A tyrosine on a loop stood out from the mostly helical site that a nanobody (VHH) occupied on its target, a DUF86 domain-containing protein from Lentisphaerota. All structures were modelled, and every effect on binding came from a computed interface score rather than a measurement.

Target: MNRDLDRIDHMLLSIEKILTITAVPYDEFMKSFEKQDAASLNFAILGEAAGRLSDEFRAGHPEIPWSSMIGMRNVLIHDYIKTDYRFIWEAAKKNLPSLKTELLKIRKSLS

Starting binder: QVQLVESGGGVVQAGGSLRLSCAASGSIKNIFLMAWYRQAPGNVRRLVAAIMPGWDATNYEDSVRGRFTISRDNAENTVSLQMNSLKPEDTAIYYCNVAKLRGNGGESEESWGQGTQVTVSS

The predicted pose of the binder on its target:
């Protein structure tokens, strides 16, 4: 069993959920606590899965923003900026598509 | 341990501009959040703007949104705050702050600069 492959698949699943949740107009996202909470949860799951990978694995893939991904979980749990869902929207729209592409490349190299 | 050095504070007329800069050095690996806080006399320190280095995602206090811009330079490990259309209410000590991941765990730690005074005269 390849635990790294499982972790990558968990990350990709969480990314797909976030992309689906944010595939609505910005104003709709900002009015929906359910979408806001679901996106936040899936960002936290994403960071948790990234944190479970070994230091060696992450060092081997410097193209991935590991610290920011894991740190987003800490931001969400510790309430640094919890009440500003514009931040969540920006991360989803600006960064997740390219992150998905890079993770798919890594997944292919593991299978 | 991260060392933070702020610069760029000063006295400016209302409507003017200033650019704050904060250089991070030392153990700068795994920084995930860089921020500016401010503290006016008699008030608590509160967030002004934040950026996550790997995401380029930014957050602003509502009162500065549209007037202030946070940005960073990966090559120099600096975070800057461009402050335009300054108001007397922006008068405060501005502090640079970073959060980084500690070791292999998910725990974080913060480091703070000494602060730089910004005074906006009416």
């Amino acid at each position: 069993m390849n635990r790294d492959l499982d972790r990558i698949d968990h990350m990709l699943l969480s990314i797909e959920k976030i992309l689906t949740i944010t595939a609505v107009p910005y104003d709709e996202f900002m009015k929906s606590f359910e979408k806001q909470d679901a996106a936040s949860l899936n960002f936290a799951i994403l960071g948790e899965a990234a944190g479970r990978l070994s230091d060696e694995f992450r060092a081997g893939h410097p193209e991935i923003p590991w610290s920011s991904m894991i740190g987003m979980r800490n931001v969400l749990i510790h309430d640094y900026i919890k009440t500003d869902y514009r931040f969540i929207w920006e991360a989803a729209k600006k960064n997740l598509p390219s992150l998905k592409t890079e993770l798919l490349k890594i997944r292919k190299s593991l299978s | 341990q991260v060392q933070l050095v702020e610069s760029g504070g000063g006295v400016v007329q209302a409507g003017g501009s200033l650019r704050l800069s904060c250089a991070a050095s030392g153990s700068i690996k795994n920084i995930f959040l860089m921020a500016w806080y401010r503290q006016a006399p008699g008030n608590v320190r509160r967030l002004v703007a934040a950026i996550m280095p790997g995401w380029d995602a930014t957050n602003y206090e509502d009162s500065v949104r549209g007037r202030f811009t946070i940005s960073r330079d990966n090559a120099e490990n600096t975070v800057s705050l461009q402050m335009n259309s300054l108001k007397p209410e922006d008068t405060a000590i501005y502090y640079c702050n970073v959060a980084k991941l500690r070791g292999n765990g998910g725990e974080s730690e913060e480091s703070w600069g000494q602060g730089t005074q910004v005074t906006v005269s009416s």

Numbering ran sequentially along each chain, not by an antibody scheme. The tyrosine, target Tyr80, initially met binder Leu33 of CDR1 and Ser108 and Glu110 of CDR3, while CDR2 lay against the target helices bearing Ser68 and Phe87. Each mutant was built on the best design so far and compared with it.

The first mutant was F32Y/W55F. Binder Phe32 in CDR1 had rested on target Gly71, Asn74 and Val75, and Trp55 in CDR2 on target Phe43, Ser68, Met69, Asn95 and Leu96. Predicted affinity was essentially unchanged, and the starting design stayed. Tyr32 added a hydrogen bond to target Asn74, while Phe55 lost one to the Ser68 backbone and shifted toward Pro65, Met72 and Ala91. Gains and losses may have cancelled.

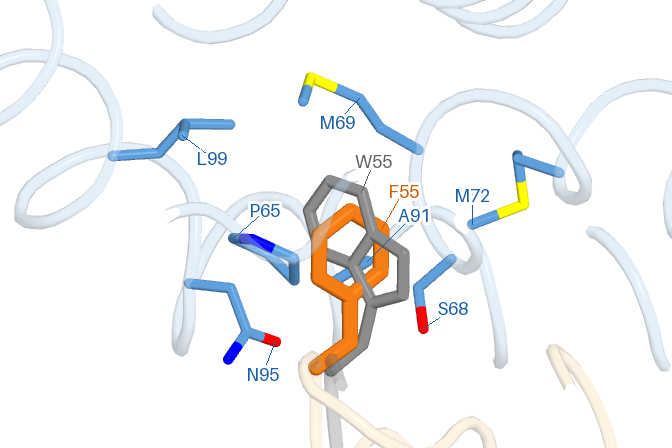
W55F beside target Pro65, Ser68, Met72 and Asn95, with the old side chain gray, the new one orange and target residues blue. Only one of the repeated predictions is pictured each time, with dashes for its possible hydrogen bonds; only those that persist from model to model count as bonds in the text.

W55F/A99K paired the same tryptophan replacement with an edit at CDR3 Ala99, which had made no lasting target contact. This mutant was superior by the score, and both edits were kept. Lys99 lay against target Tyr80, and Phe55 added a backbone hydrogen bond to target Asn95. Lysine's long chain suits an aromatic face, although neither edit was tested alone.

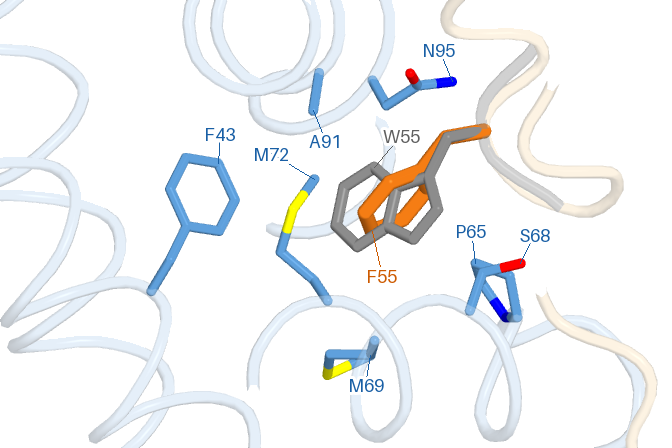
W55F among target Phe43, Pro65, Met69, Met72 and Asn95.

In G54E/T58A/G106R, the backbones of binder Gly54 and Thr58 had hydrogen-bonded to target Ser68 and Glu90, respectively, and Gly106 had grazed target Asn74. Predicted affinity increased, and all three edits were carried forward. Glu54 in CDR2 bonded to the target backbone at Ser67 and Ser68, whereas Ala58 lost its bond. Arg106 in CDR3 formed a salt bridge with target Glu48, despite nearby Arg52 and Arg73. Either new charged side chain could have contributed.

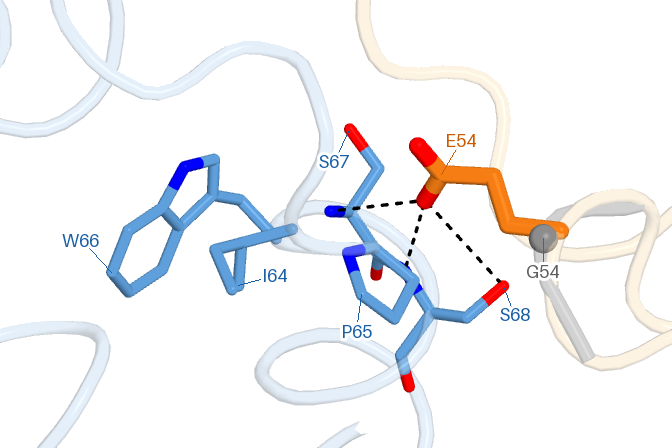
G54E near target Pro65, Ser67 and Ser68.

L33W/F55S altered binder Leu33, then touching target Val75, and Phe55, nestled among target Pro65, Ser68, Met69, Met72 and Asn95. The mutant was far inferior by the score and was discarded. Trp33 reached target Ile81, but Ser55 kept only marginal contact. Vacating a largely nonpolar pocket was a plausible cost, as was crowding at position 33.

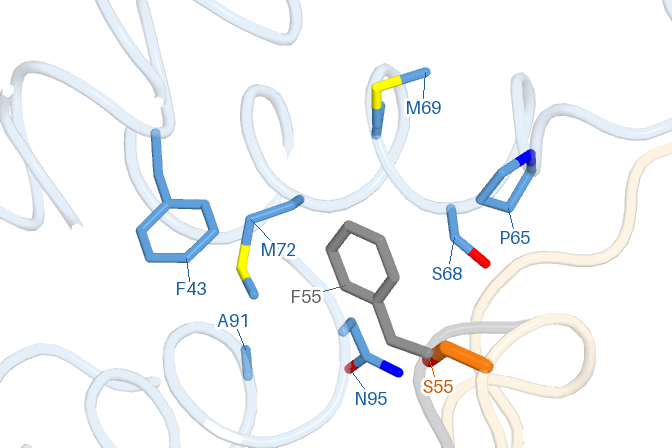
F55S with target Pro65, Met69, Met72 and Asn95.

L33Y changed only the binder leucine that lay on target Val75. Predicted affinity decreased sharply, so leucine stayed. Tyr33 met target Phe87 instead, and neighbouring binder Phe32 lost target Asn74 and Tyr80, as it had beside Trp33. A large ring here probably disturbed the seating of CDR1.

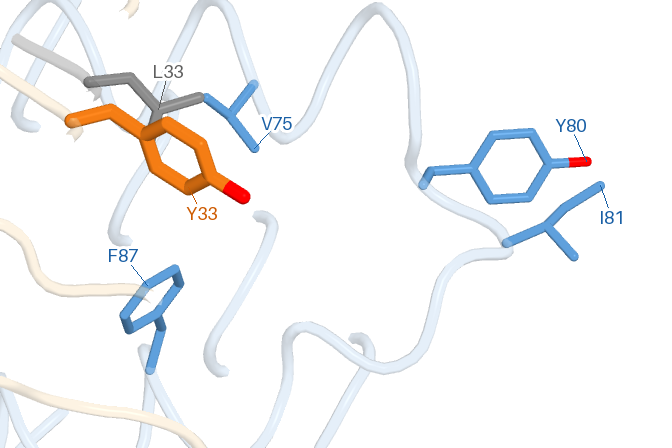
L33Y amid target Val75, Tyr80, Ile81 and Phe87.

A57T enlarged a CDR2 alanine that sat against target Phe87 and Ala91. It proved superior by the score and was retained. Thr57 preserved those contacts and added target Glu90, while binder Asp56 gained a salt bridge to target Lys94. A fuller fit against this helix apparently outweighed a lost hydrogen bond from binder Glu54 to target Ser68.

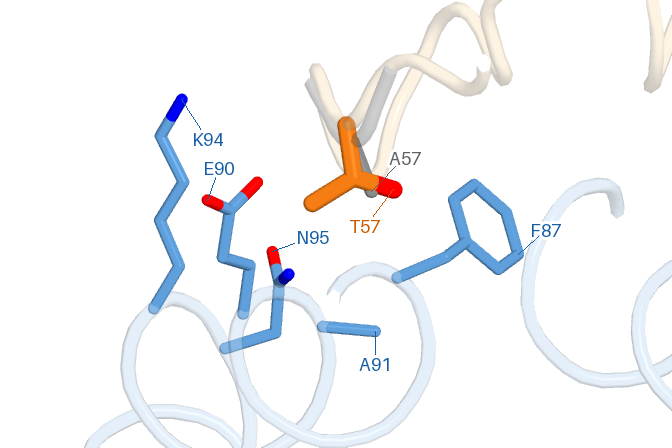
A57T beside target Phe87, Glu90, Ala91 and Lys94.

I31F/L101F put rings in place of binder Ile31, which had skimmed target Ser67, and Leu101, which had leaned on target Ser67 and Ile70. A large decrease in predicted affinity followed, and neither edit was kept. Phe101 added target Gly71, but Phe31 found no stable partner. Binder Asn30 and Phe32 both lost contacts, suggesting that the added bulk displaced CDR1.

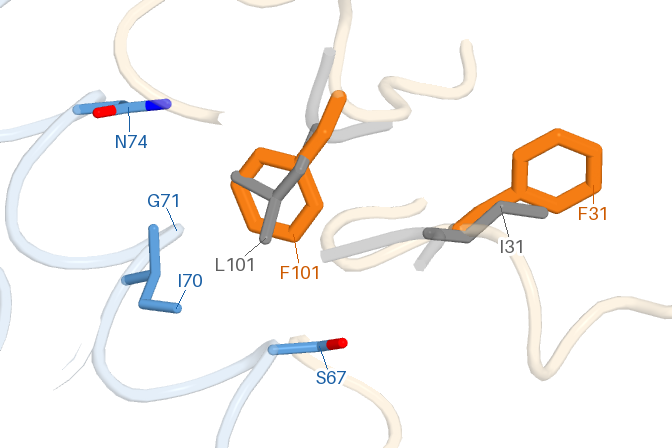
L101F and I31F with target Ser67, Ile70, Gly71 and Asn74.

In N30G/G105L, binder Asn30 had hydrogen-bonded to target Ser67, and the Gly105 backbone to target Asn74. The mutant was about level by the score and was not adopted. Leu105 kept the backbone bond and reached target Gly51 and Ile70, while Gly30 gave up its bond. The new packing may have offset that loss.

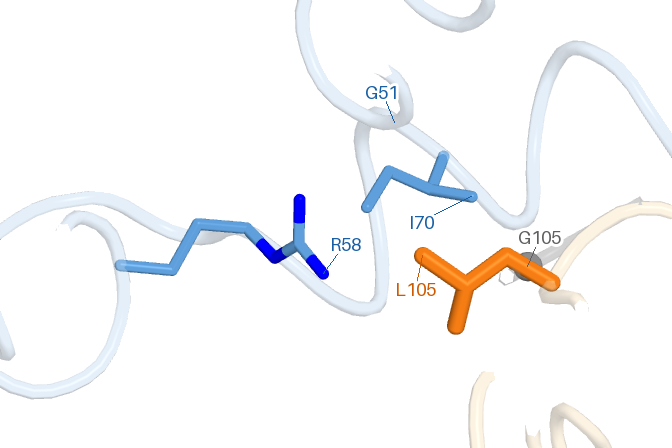
G105L near target Gly51, Arg58 and Ile70.

F55R/G105R introduced arginines at binder Phe55, in the pocket by target Met69 and Met72, and at Gly105, beside target Asn74. It was far inferior by the score and was dropped. The nanobody took a different pose, with Arg55 at target Leu76, Tyr80, Thr83 and Tyr85, although Arg105 retained its backbone bond. The pocket probably could not accommodate a charge.

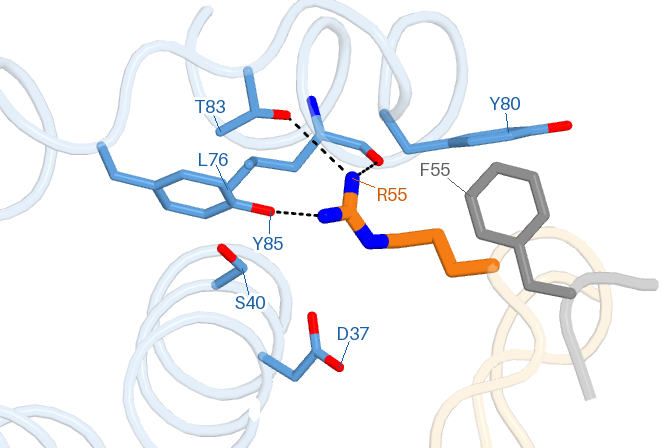
F55R, with the old binder laid onto the new pose, near target Leu76, Tyr80, Thr83 and Tyr85.

E54W replaced the binder glutamate that touched target Pro65 and bonded to the backbone of Ser67 and Ser68. Predicted affinity decreased, and glutamate remained. Trp54 spread over target Pro65, Ser68, Asn95 and Leu99 without those bonds, and binder Phe55 lost its contact with Pro65. Backbone amides near the start of a helix welcome a carboxylate, which may explain why nonpolar surface was a poor substitute.

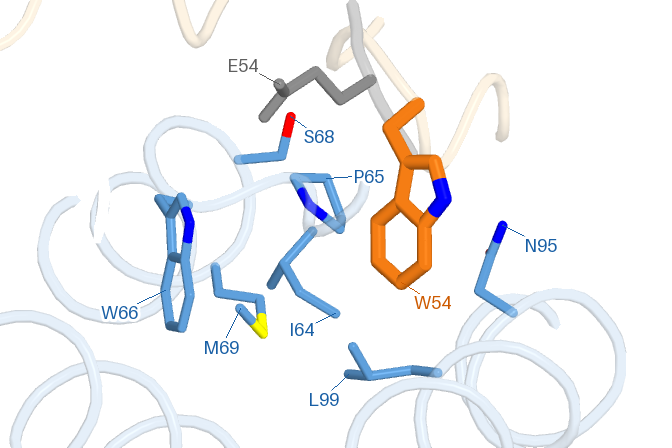
E54W against target Pro65, Ser68, Asn95 and Leu99.

F32Y/A50P/T57G edited binder Phe32, spanning target Gly71, Asn74, Val75 and Tyr80; Ala50, just reaching target Ile81; and Thr57, on target Phe87, Glu90 and Ala91. By the score it was greatly inferior, and it was set aside. Tyr32 lost target Tyr80, while Pro50 and Gly57 made only glancing contact. Binder Phe55 also lost its backbone bonds, so proline and glycine may have reshaped CDR2.

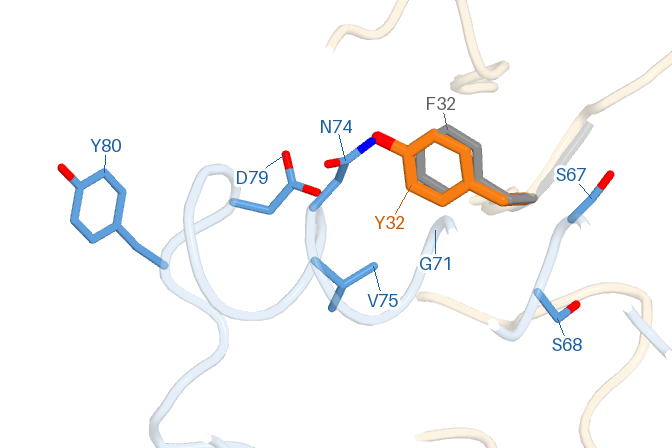
F32Y with target Gly71, Asn74, Val75 and Tyr80.

F32W/E54Y/L101F enlarged binder Phe32 on that same patch, Glu54 at the target Ser67 and Ser68 backbone, and Leu101 by target Ile70. Predicted affinity decreased, and the edits were not retained. Trp32 kept its partners and Phe101 added target Gly71, but Tyr54 bonded to the target Asn95 backbone instead, and binder Phe55 lost its backbone bonds. As with E54W, removing the carboxylate was a likely cost.

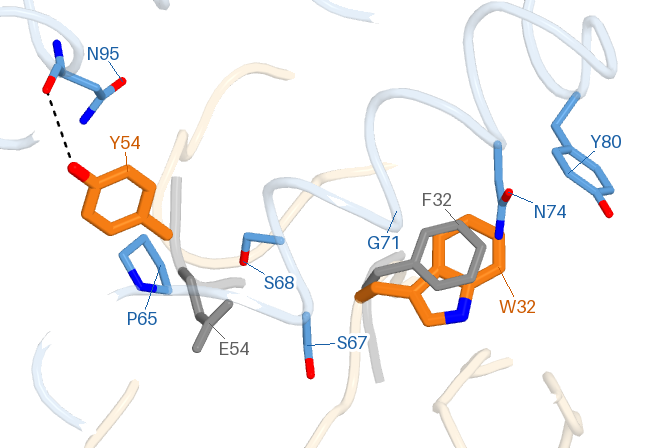
E54Y and F32W with target Pro65, Ser68, Asn74, Tyr80 and Asn95.

N30T/F32Y changed the CDR1 residues that bonded to target Ser67 and covered the patch around Val75, respectively. The result was inferior by the score, leaving the best design so far unchanged. Thr30 lost the bond, and Tyr32 traded target Tyr80 for a hydrogen bond to Asp79. Binder Lys99 also left Tyr80. Since F32Y and loss of the Asn30 bond had each appeared in neutral mutants, the rearrangement around Tyr80 may have mattered more.

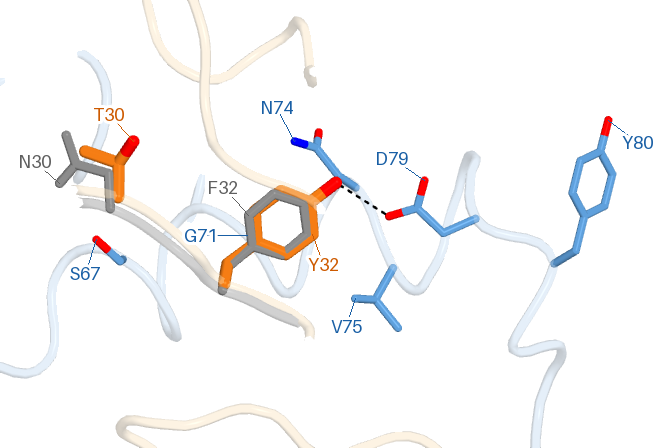
F32Y and N30T near target Ser67, Asn74, Asp79 and Tyr80.

F55H/N59V/R106Q altered binder Phe55 in its pocket, Asn59 against target Ile81 and Asp84, and Arg106 opposite target Glu48. Predicted affinity decreased steeply, and the mutant was rejected. His55 bonded to target Asn95 but left both methionines, Val59 lost the hydrogen bond to Asp84, and Gln106 made no salt bridge. Any of these losses could have contributed.

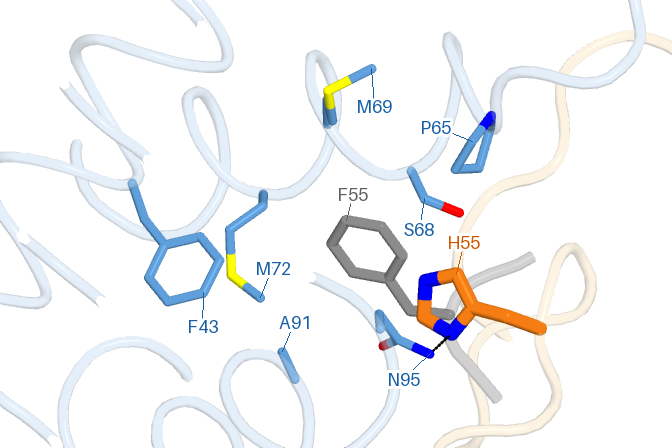
F55H among target Pro65, Met69, Met72 and Asn95.

In M52Q/S108G, binder Met52 had lain across target Ser68, Met72 and Phe87, and Ser108 had hydrogen-bonded to target Asn74 and Tyr80. The pair was far inferior by the score and was not kept. Gln52 held much of the packing and bonded to the target Ser68 backbone, but Gly108 disengaged and binder Arg106 lost its salt bridge. A looser CDR3 or a polar amide in nonpolar surroundings could have been responsible.

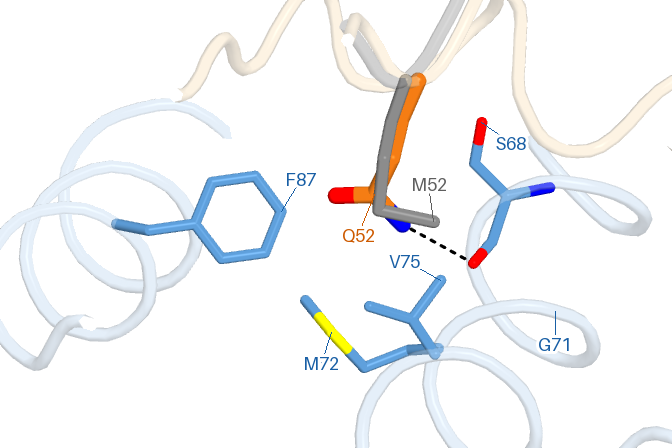
M52Q beside target Ser68, Met72 and Phe87.

L33S/P53V/F55Y changed binder Leu33 on target Val75, Pro53 at the fringe of target Ser68, and Phe55 in the pocket. Predicted affinity decreased greatly, and these edits were dropped. Ser33 lost contact, Val53 remained peripheral, and Tyr55 kept most pocket contacts apart from target Met69. Binder Phe32 again left target Asn74 and Tyr80, suggesting that it depended on leucine next door, though the contacts did not single out a cause.

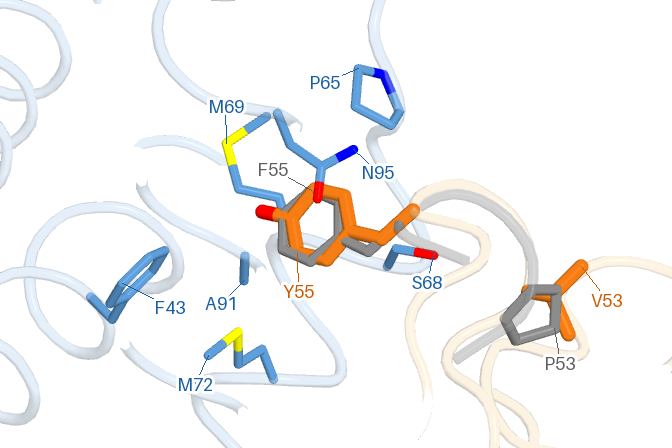
F55Y and P53V with target Pro65, Ser68, Met69 and Asn95.

The best design overall carried G54E/W55F/A57T/T58A/A99K/G106R. It was far superior to the start by the score, and its interface was predicted with confidence.

Final binder: QVQLVESGGGVVQAGGSLRLSCAASGSIKNIFLMAWYRQAPGNVRRLVAAIMPEFDTANYEDSVRGRFTISRDNAENTVSLQMNSLKPEDTAIYYCNVKKLRGNGRESEESWGQGTQVTVSS

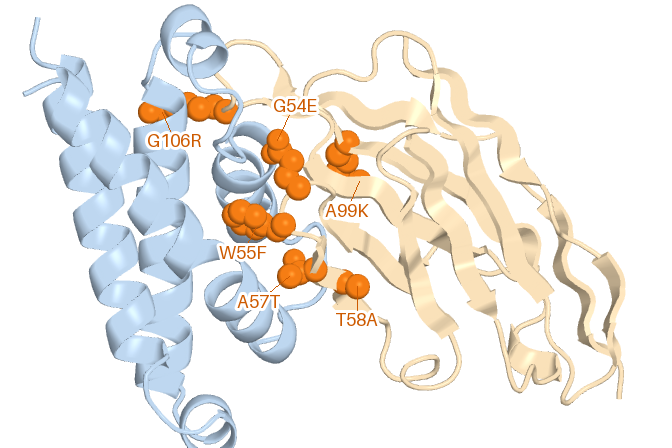
The final complex, with the target pale blue, the binder pale orange and side chains that differ from the start as orange spheres.

Overall, the predictions favored a closely fitted CDR2. This meant glutamate at binder position 54 for the target backbone at Ser67 and Ser68, phenylalanine at 55 for the pocket by target Met69 and Met72, and threonine at 57 against target Phe87, Glu90 and Ala91, with Met52 alongside. In CDR1, they favored Phe32 and Leu33 over target Val75. In CDR3, the preferred design placed Lys99 and Ser108 on target Tyr80 and Arg106 opposite target Glu48.

Single edits supported the choices at binder positions 33, 54 and 57, while the rest relied on combined edits. The predictions disfavored aromatic rings at 33 and 54 and, less certainly, polar or charged residues at 55, extra bulk at 31 and 101, and glycine in place of the contacting side chains at 57 and 108.